# Mutating a nanobody against the endoribonuclease YoeB

The target was YoeB, the RNA-cleaving toxin of a bacterial toxin-antitoxin pair. The site was a largely hydrophobic patch of strands and loops, bordered by charged side chains and the aromatic C-terminal tail.

Target sequence: MRLVFEDQGWEDYTSWLKNDRKMLARINRLIEDVKRDPFTGIGKPEPLKYHLPGVWSRRIDDEHRLVYLVTDKEVVILAARYHY

Starting nanobody: EVQLVESGGGLVQPGGSLRLSCAASGFTFKYYFMSWVRQAPGKGLEWVATIFYRAGFIYYVDSVKGRFTISRDNAKKSLYLQMNSLRAEDTAVYYCARIGPFVGPDGVEPYIEHRGQGTLVTVSS

Predicted complex (target, then binder):
Amino acid sequence: MRLVFEDQGWEDYTSWLKNDRKMLARINRLIEDVKRDPFTGIGKPEPLKYHLPGVWSRRIDDEHRLVYLVTDKEVVILAARYHY
Amino acid sequence: EVQLVESGGGLVQPGGSLRLSCAASGFTFKYYFMSWVRQAPGKGLEWVATIFYRAGFIYYVDSVKGRFTISRDNAKKSLYLQMNSLRAEDTAVYYCARIGPFVGPDGVEPYIEHRGQGTLVTVSS
């Protein structure tokens, strides 16, 4: 499956580069596992509510989540940090 | 400034059709999940349809499947809802909504970040 970053996902991902290389390494591990199997694996994969079919999350830590859309051909990273 | 302006509502008989439009401005329209949500008299908000530009993502609530079609025109920054075979239970104020960033403390919490003023659809004999 191809990996795609939407703008928010890319902004979140790169935000870790300056301040938390450990977090970036964790996110990289999650993304590789999503590419292997989007529905099972590390980080407790969970689907979103019914009106967002195919959107899943995995835990980066207690606060932050990796949110992604799964299609036939692509994994699309929508978010890679907590936003409030 | 983010603006969403709905239009196309009105009075229609059961079995009739309406086309709703939403003009968007103040943001990069293409990159957002966009939804139509509705509020019937005395009821809460119901998600009717959601569209995302990538991968042909489209969601409909079961009660409108086969009757309603969501579409978007990114060049015109416009969201549409074609409503066919209308029923009395479709009577509601319809809102165009931009869905905000995902992620709450324990999972994904999609929410309406912005919406317009709404357009009233009345289906009545």
């Amino acid at each position: 499956m191809r990996l795609v970053f939407e703008d928010q996902g890319w902004e979140d991902y790169t935000s870790w580069l300056k301040n938390d290389r450990k977090m970036l390494a964790r996110i990289n591990r999650l993304i590789e596992d999503v590419k292997r199997d989007p529905f099972t694996g590390i980080g407790k994969p969970e689907p979103l509510k019914y009106h967002l079919p195919g959107v899943w999350s995995r835990r980066i830590d207690d606060e932050h989540r990796l949110v992604y859309l799964v299609t036939d051909k692509e994994v699309v990273i929508l978010a890679a940090r907590y936003h409030y | 400034e983010v603006q969403l302006v709905e239009s196309g509502g009105g009075l229609v008989q059961p079995g009739g059709s309406l086309r709703l439009s939403c003009a968007a401005s103040g943001f990069t329209f293409k990159y957002y999940f966009m939804s139509w949500v509705r509020q019937a008299p005395g009821k809460g908000l119901e998600w009717v349809a959601t569209i995302f530009y990538r991968a042909g993502f489209i969601y409909y609530v079961d009660s409108v499947k086969g009757r309603f079609t969501i579409s978007r025109d990114n060049a015109k920054k416009s969201l549409y809802l074609q409503m066919n075979s209308l029923r009395a239970e479709d009577t509601a104020v319809y809102y165009c909504a931009r869905i905000g960033p995902f992620v709450g403390p324990d999972g994904v919490e999609p929410y309406i970040e912005h919406r317009g003023q709404g357009t009233l659809v009345t289906v009545s004999s």

Every structure and binding change here was computed, not measured. Numbering runs sequentially along each chain, with no antibody scheme. Mutations were always in the binder, and each variant was built on the running best.

## F52->P and P110->Y

F52 in CDR2 lay against target E6, L69 and L78, while P110 in CDR3 rested on target L52. With both mutations in place, the binder was predicted to bind far worse, and the starting design stayed. No reliable pose emerged. Proline may have distorted CDR2, or tyrosine may have been too bulky at 110.

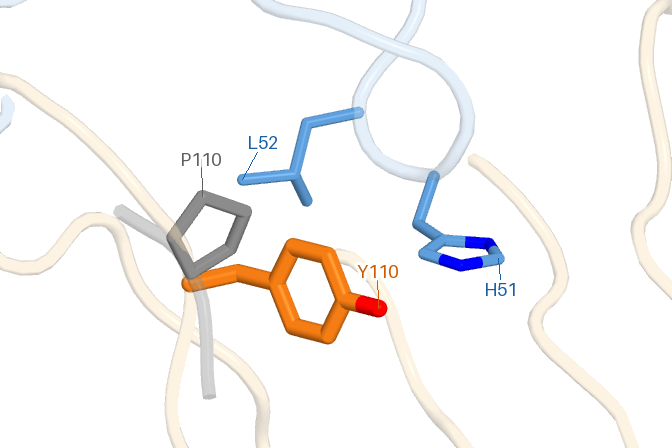
P110->Y near target H51 and L52, with the old side chain gray, the new one orange and target residues blue. Only one of the repeated predictions is pictured each time, with dashes for its possible hydrogen bonds; the discussion ignores those that don't recur across predictions.

## F102->S and G104->E

In CDR3, F102 covered target L48, L52, V67 and L78, and G104 grazed target Y82. For predicted binding, the pair was harmful and was dropped. The complex could not be modelled with confidence. Putting polar and charged side chains beside a greasy patch was a plausible cause, though neither mutation was tested alone.

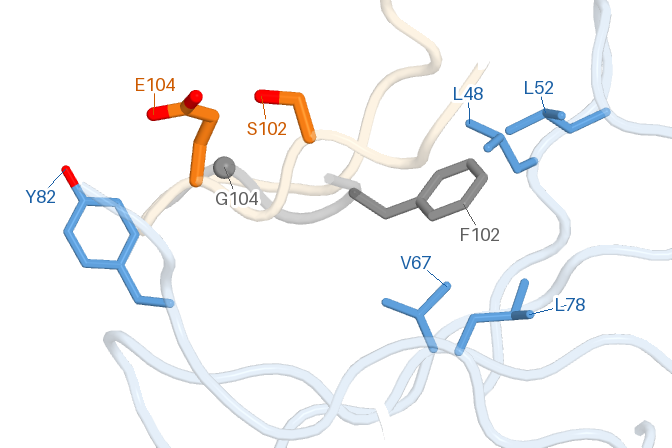
F102->S and G104->E with target L48, L52, V67, L78 and Y82.

## F52->Y

This mutation added a hydroxyl to the CDR2 ring that touched target E6, L69 and L78. Afterwards, the predicted affinity was higher, and the variant became the running best. Y52 still lay against target E6 and L69, gave up L78, and formed a hydrogen bond to E6. The likely benefit was a donor for the carboxylate on a ring that could still cover leucine.

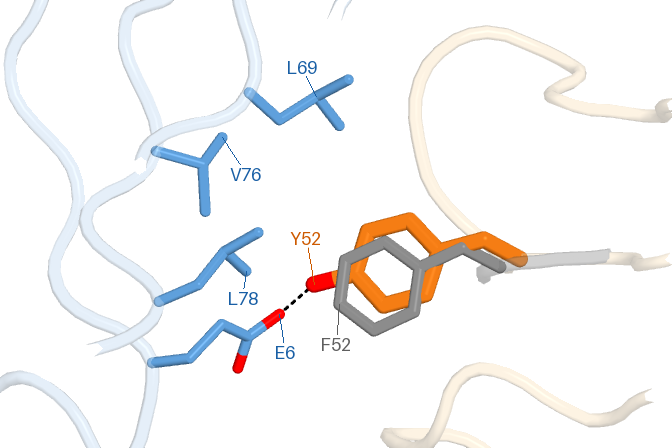
F52->Y with target E6, L69, V76 and L78.

## F102->I and V103->I

F102 sat on the target's leucine-rich patch, and its CDR3 neighbor V103 on target R65 and Y82. The computed effect was unfavorable, so the pair was not kept. I102 now met target H83 and I103 met target L48, while binder P101 and V108 lost contacts. The two residues had roughly traded sides, suggesting that even hydrophobic replacements could rearrange this loop.

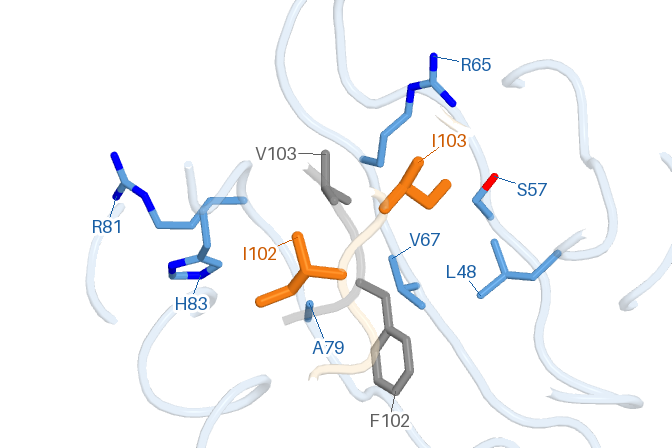
F102->I and V103->I with target L48, R65, V67 and H83.

## Y53->M and P105->S

Y53 in CDR2 leaned on target E6 and hydrogen-bonded to it, while P105 in CDR3 only brushed target Y82. This variant was predicted to be far less able to bind, and was set aside. Its pose was too uncertain for contacts to explain the result or to implicate either mutation.

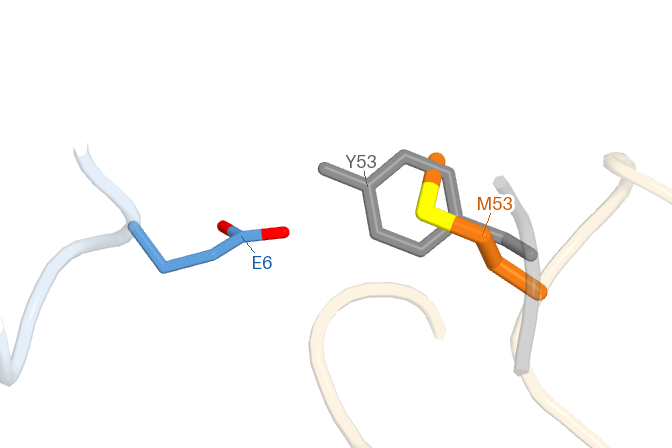
Y53->M beside target E6, with the variant laid onto the earlier design's pose.

## R54->I and Y111->W

R54 in CDR2 formed salt bridges with target E6 and E74 and lay across V4 and V76. Y111 in CDR3 had no lasting contact. With these mutations, the modelled hold loosened, and neither was kept. I54 touched target T71, W111 found no steady partner, and binder Y53 lost its grip on target E6. Removing a positive charge between acidic residues was the likeliest cost.

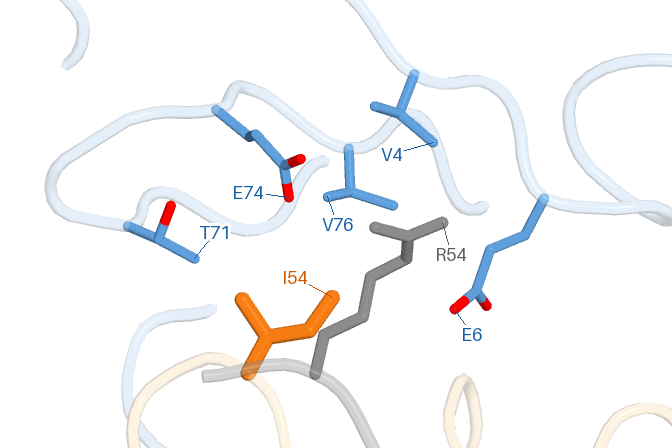
R54->I with target V4, E6, T71, E74 and V76.

## F57->Q and P101->T

F57 in CDR2 covered target L52, P53 and L69, and P101 in CDR3 touched target H83. With both replaced, the binder was expected to bind much worse, so the running best stood. No trustworthy pose was found. Both mutations made interface residues more polar, which may have suited this hydrophobic surface poorly.

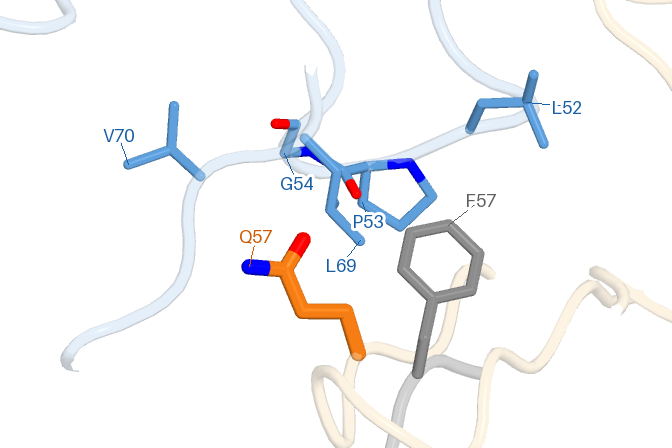
F57->Q with target L52, P53, G54, L69 and V70.

## Y52->T

Y52 hydrogen-bonded to target E6 and rested against E6 and L69. Swapping it for threonine harmed predicted binding, and tyrosine stayed. The pose shifted, leaving T52 on target P53 and pulling binder R54 off target V76. A hydroxyl alone was apparently not enough without the ring's reach and surface.

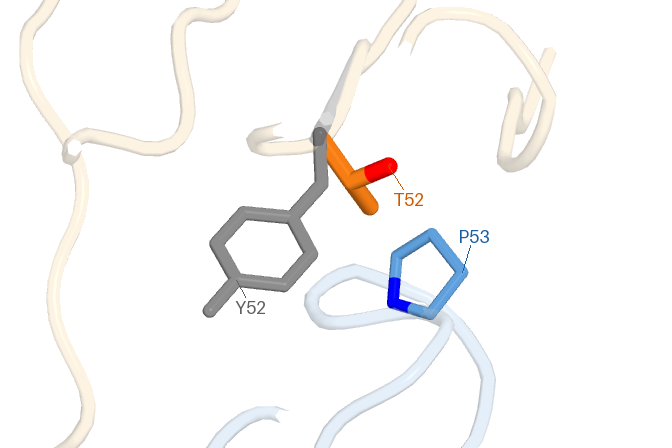
Y52->T near target P53, with the old binder laid onto the new pose.

## F57->I and V103->I

F57 lay over target L52, P53 and L69, and V103 against target R65 and Y82. After these mutations, the predicted affinity was about the same, and the running best did not change. I57 had no steady contact, I103 met target V67 and Y82, and binder R54 lost its salt bridge to target E6. Either the ring at 57 mattered little or gains and losses cancelled.

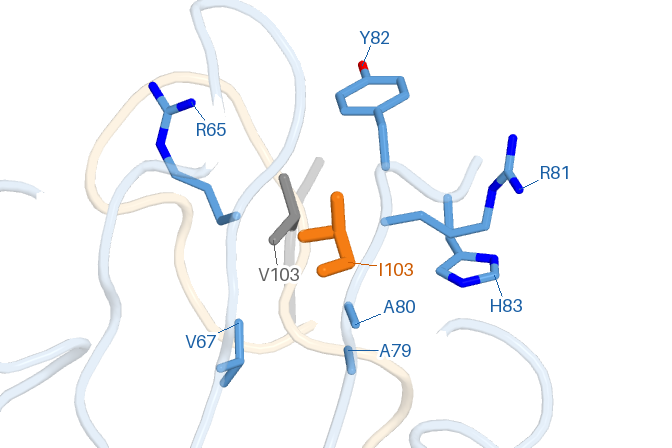
V103->I with target R65, V67, Y82 and H83.

## Y52->L and Y59->L

In CDR2, Y52 engaged target E6 and L69, while Y59 lay on target H51 and P53. The prediction was unfavorable, and both tyrosines were retained. Binder L52 made only glancing contacts, and binder L59 moved onto target L52. Binder F33 also came away from target L52 and L78. Leucine probably could not reproduce the flat shape or polar tip of at least one tyrosine.

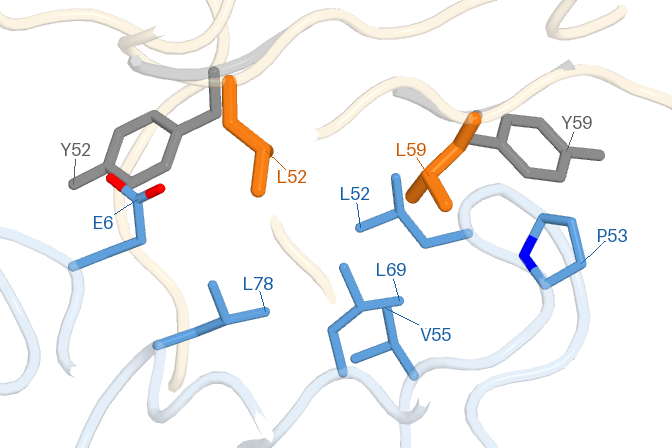
Y52->L and Y59->L with target E6, L52, P53, L69 and L78, the old binder laid onto the new pose.

## Y52->A and R54->I

Both residues held target E6, Y52 by a hydrogen bond and R54 by a salt bridge, and R54 also paired with target E74. The variant was modelled as far less able to bind and was discarded. In a shifted pose, A52 skimmed target P53, I54 touched target T71, and binder Y53 lost target E6 too. CDR2 seemed to have lost its anchor on the acidic edge.

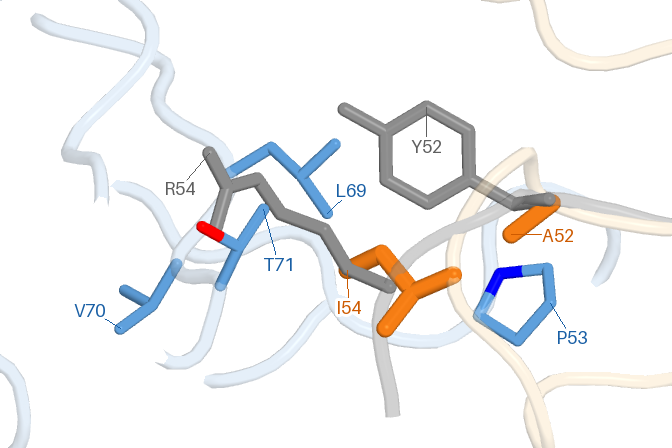
Y52->A and R54->I with target P53, L69, V70 and T71, the old binder laid onto the new pose.

## F33->I and Y53->A

F33 in CDR1 sat on target L52 and L78, and Y53 hydrogen-bonded to target E6. With these mutations, the predicted hold loosened greatly, and the F52->Y design remained the running best. There was no dependable pose to inspect. Removing both rings may have left too little surface to seat the binder.

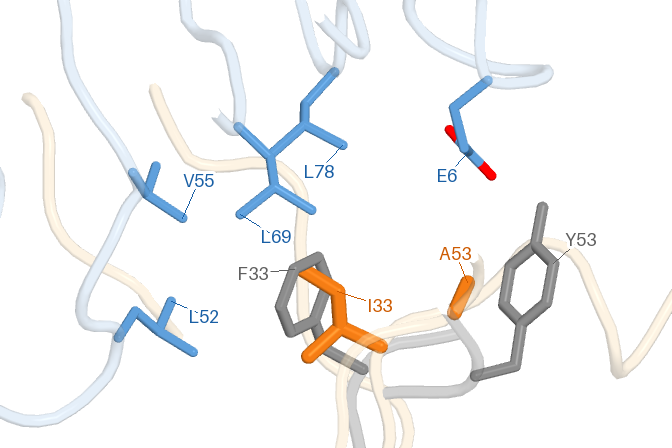
F33->I and Y53->A with target E6, L52, V55, L69 and L78.

## P101->L and P105->S

Of these CDR3 prolines, P101 rested on target H83 and P105 lightly touched target Y82. With both replaced, the binder was predicted to bind better, and this became the running best.

L101 made light contacts across target L48, L52, V67, L78 and H83. The S105 backbone hydrogen-bonded to target R59 and R65, and the backbone of binder G104 to target R65. Binder F102 left the hydrophobic patch for target Y84. Losing the prolines' constraints plausibly let the loop turn its carbonyls toward the arginines. P105->S had fared badly alongside Y53->M, so context seemed to matter.

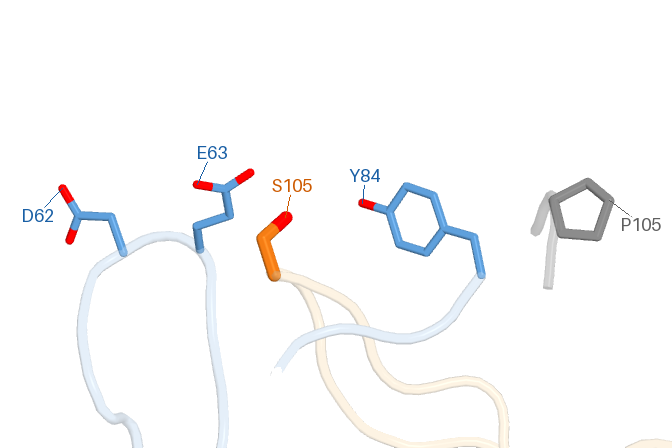
P105->S with target D62, E63 and Y84, the old binder laid onto the new pose.

## Y31->S and V103->I

Y31 in CDR1 grazed target E6. V103 now lay against target V67, Y82 and H83, with a backbone-to-backbone hydrogen bond to H83. For predicted binding, the pair was beneficial and was carried forward.

S31 brushed target D7, while I103 kept valine's contacts and added target R65. The extra carbon may have filled the space better, although the change at 31 could have contributed. V103->I had brought no gain in earlier pairings, before the prolines were replaced.

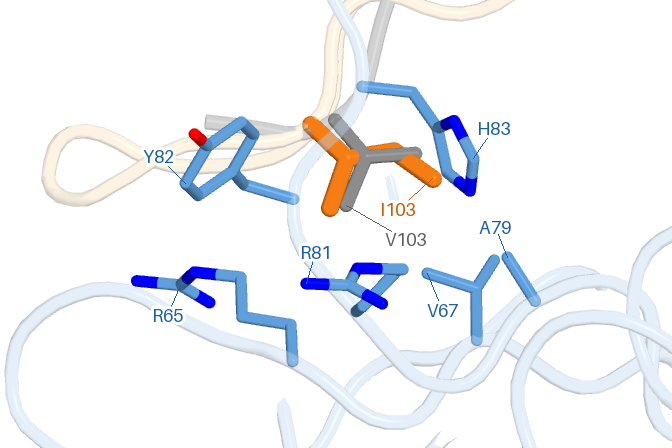
V103->I with target R65, V67, A79, R81, Y82 and H83.

## Y53->M and F57->V

Y53 now leaned on target E6 without a hydrogen bond, and F57 covered target L52, P53 and L69. After these mutations, the computed affinity was higher, giving a new running best.

M53 reached target L78 as well as E6, whereas V57 only skimmed target L69 and T71. Binder Y52 left target E6 to touch target L52 and hydrogen-bond to the backbone of target P53, and binder S31 bonded to target D7. A smaller residue at 57 may have made room for Y52 while flexible methionine extended the hydrophobic contact. Y53->M and P105->S, so damaging together in the earlier prediction, were now both present.

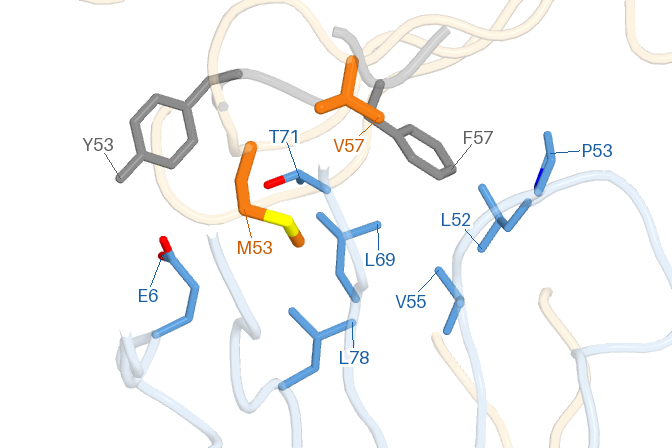
Y53->M and F57->V with target E6, L52, P53, L69, T71 and L78.

## G107->Q

G107 in CDR3 made only faint contact with target E46 and R65. The modelled effect of glutamine was unfavorable, so glycine stayed. Q107 just reached target R65, and over in CDR2, Y52 lost its contacts with target L52 and P53. Glycine may have allowed a loop shape that seated the whole binder, but the local contacts explained little.

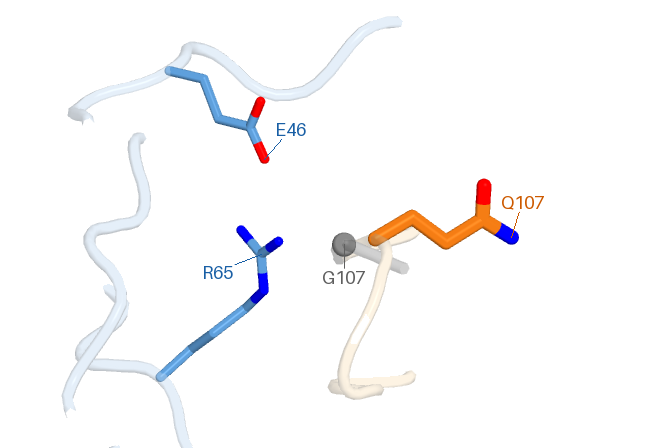
G107->Q with target E46 and R65.

## S105->T

S105 hydrogen-bonded through its backbone to target R59 and R65. The threonine variant was expected to be less able to bind and was not kept. T105 lost those bonds and merely brushed target R59, D62, E63 and R65, while binder R54 lost its salt bridge to target E74. Branching next to the backbone probably disfavored the conformation that serine allowed.

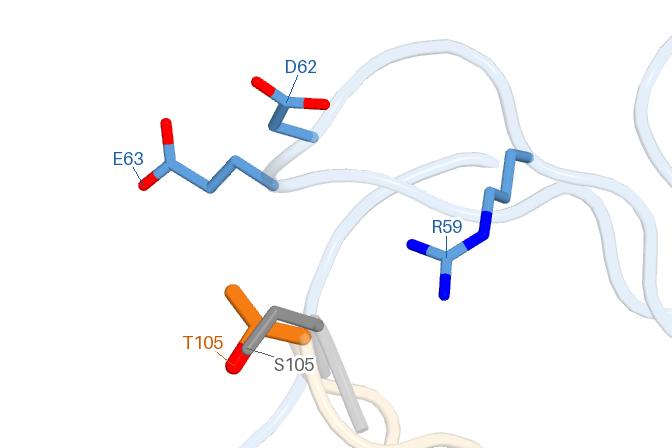
S105->T with target R59, D62 and E63.

## I103->V and P110->A

I103 nestled among target R65, V67, Y82 and H83, and P110 lay on target Y50 and L52. With both trimmed, the predicted hold loosened, and the running best stood. V103 kept the same partners and backbone bond, but A110 lost target Y50, and binder Y52 lost target L52 and P53. Less snug packing or the loss of proline's rigidity could have been responsible.

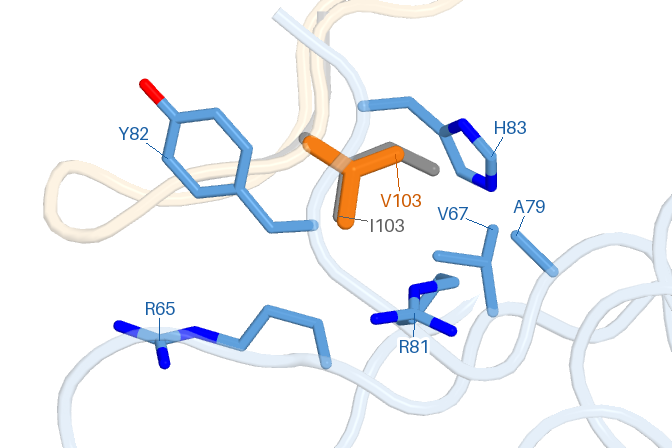
I103->V with target R65, V67, Y82 and H83.

## I103->W and G104->W

I103 paired its backbone with that of target H83, and the G104 backbone bonded to target R65. With tryptophan at both positions, the binder was predicted to bind far worse, and the variant was dropped. W103 spread onto target A79 and R81 but lost the backbone bond, W104 had no stable contact, and binder S105 lost its bond to target R59. The bulk likely pried the loop's backbone away.

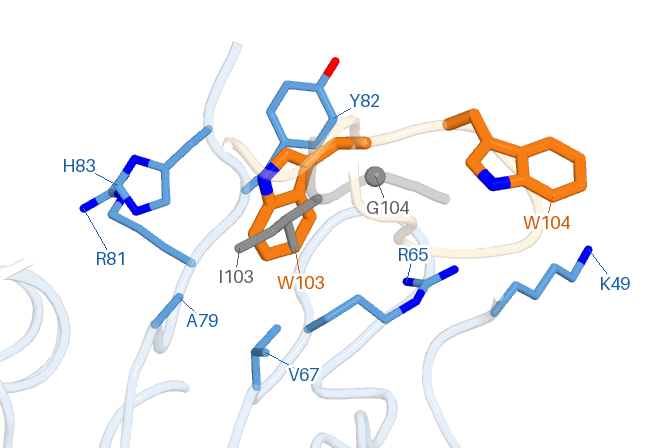
I103->W and G104->W with target R65, V67, A79, R81, Y82 and H83.

## The final design and what YoeB wants

The overall best carried Y31->S, F52->Y, Y53->M, F57->V, P101->L, V103->I and P105->S. It was predicted to bind far better than the start, with a confidently modelled interface.

Final sequence: EVQLVESGGGLVQPGGSLRLSCAASGFTFKSYFMSWVRQAPGKGLEWVATIYMRAGVIYYVDSVKGRFTISRDNAKKSLYLQMNSLRAEDTAVYYCARIGLFIGSDGVEPYIEHRGQGTLVTVSS

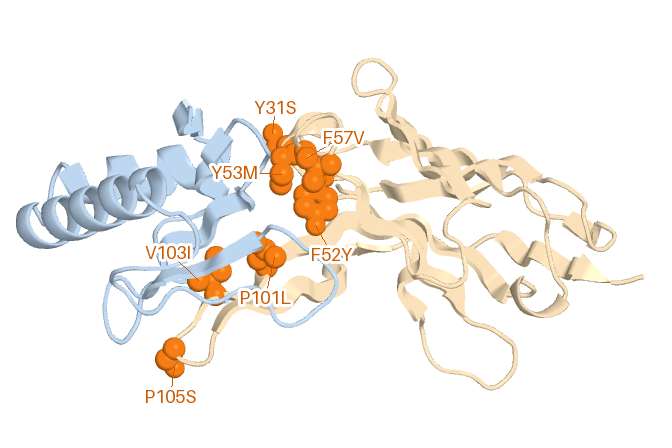
The whole final complex, with the target pale blue, the binder pale orange and side chains that differ from the start as orange spheres.

The predictions favored aromatic cover for the target's hydrophobic center: binder F33 on target L52, V55 and L78, with binder W47 and Y59 beside it on target H51. The clearest evidence was for tyrosine at binder position 52, which offered both a ring and a hydrogen bond. At the acidic edge, they favored arginine at binder 54, bridging target E6 and E74. Methionine at 53 with a small hydrophobic residue at 57, and serine at 31, were supported only in paired mutations.

In CDR3, the predictions favored a backbone able to hydrogen-bond to target R59, R65 and H83. That came with leucine at 101, phenylalanine at 102, isoleucine at 103, glycine at 104 and 107, serine at 105 and proline at 110. They went against variants that removed the ring at 52 or the charge at 54, put polar residues at 101 or 102, or crowded the loop at 104, 105 or 107.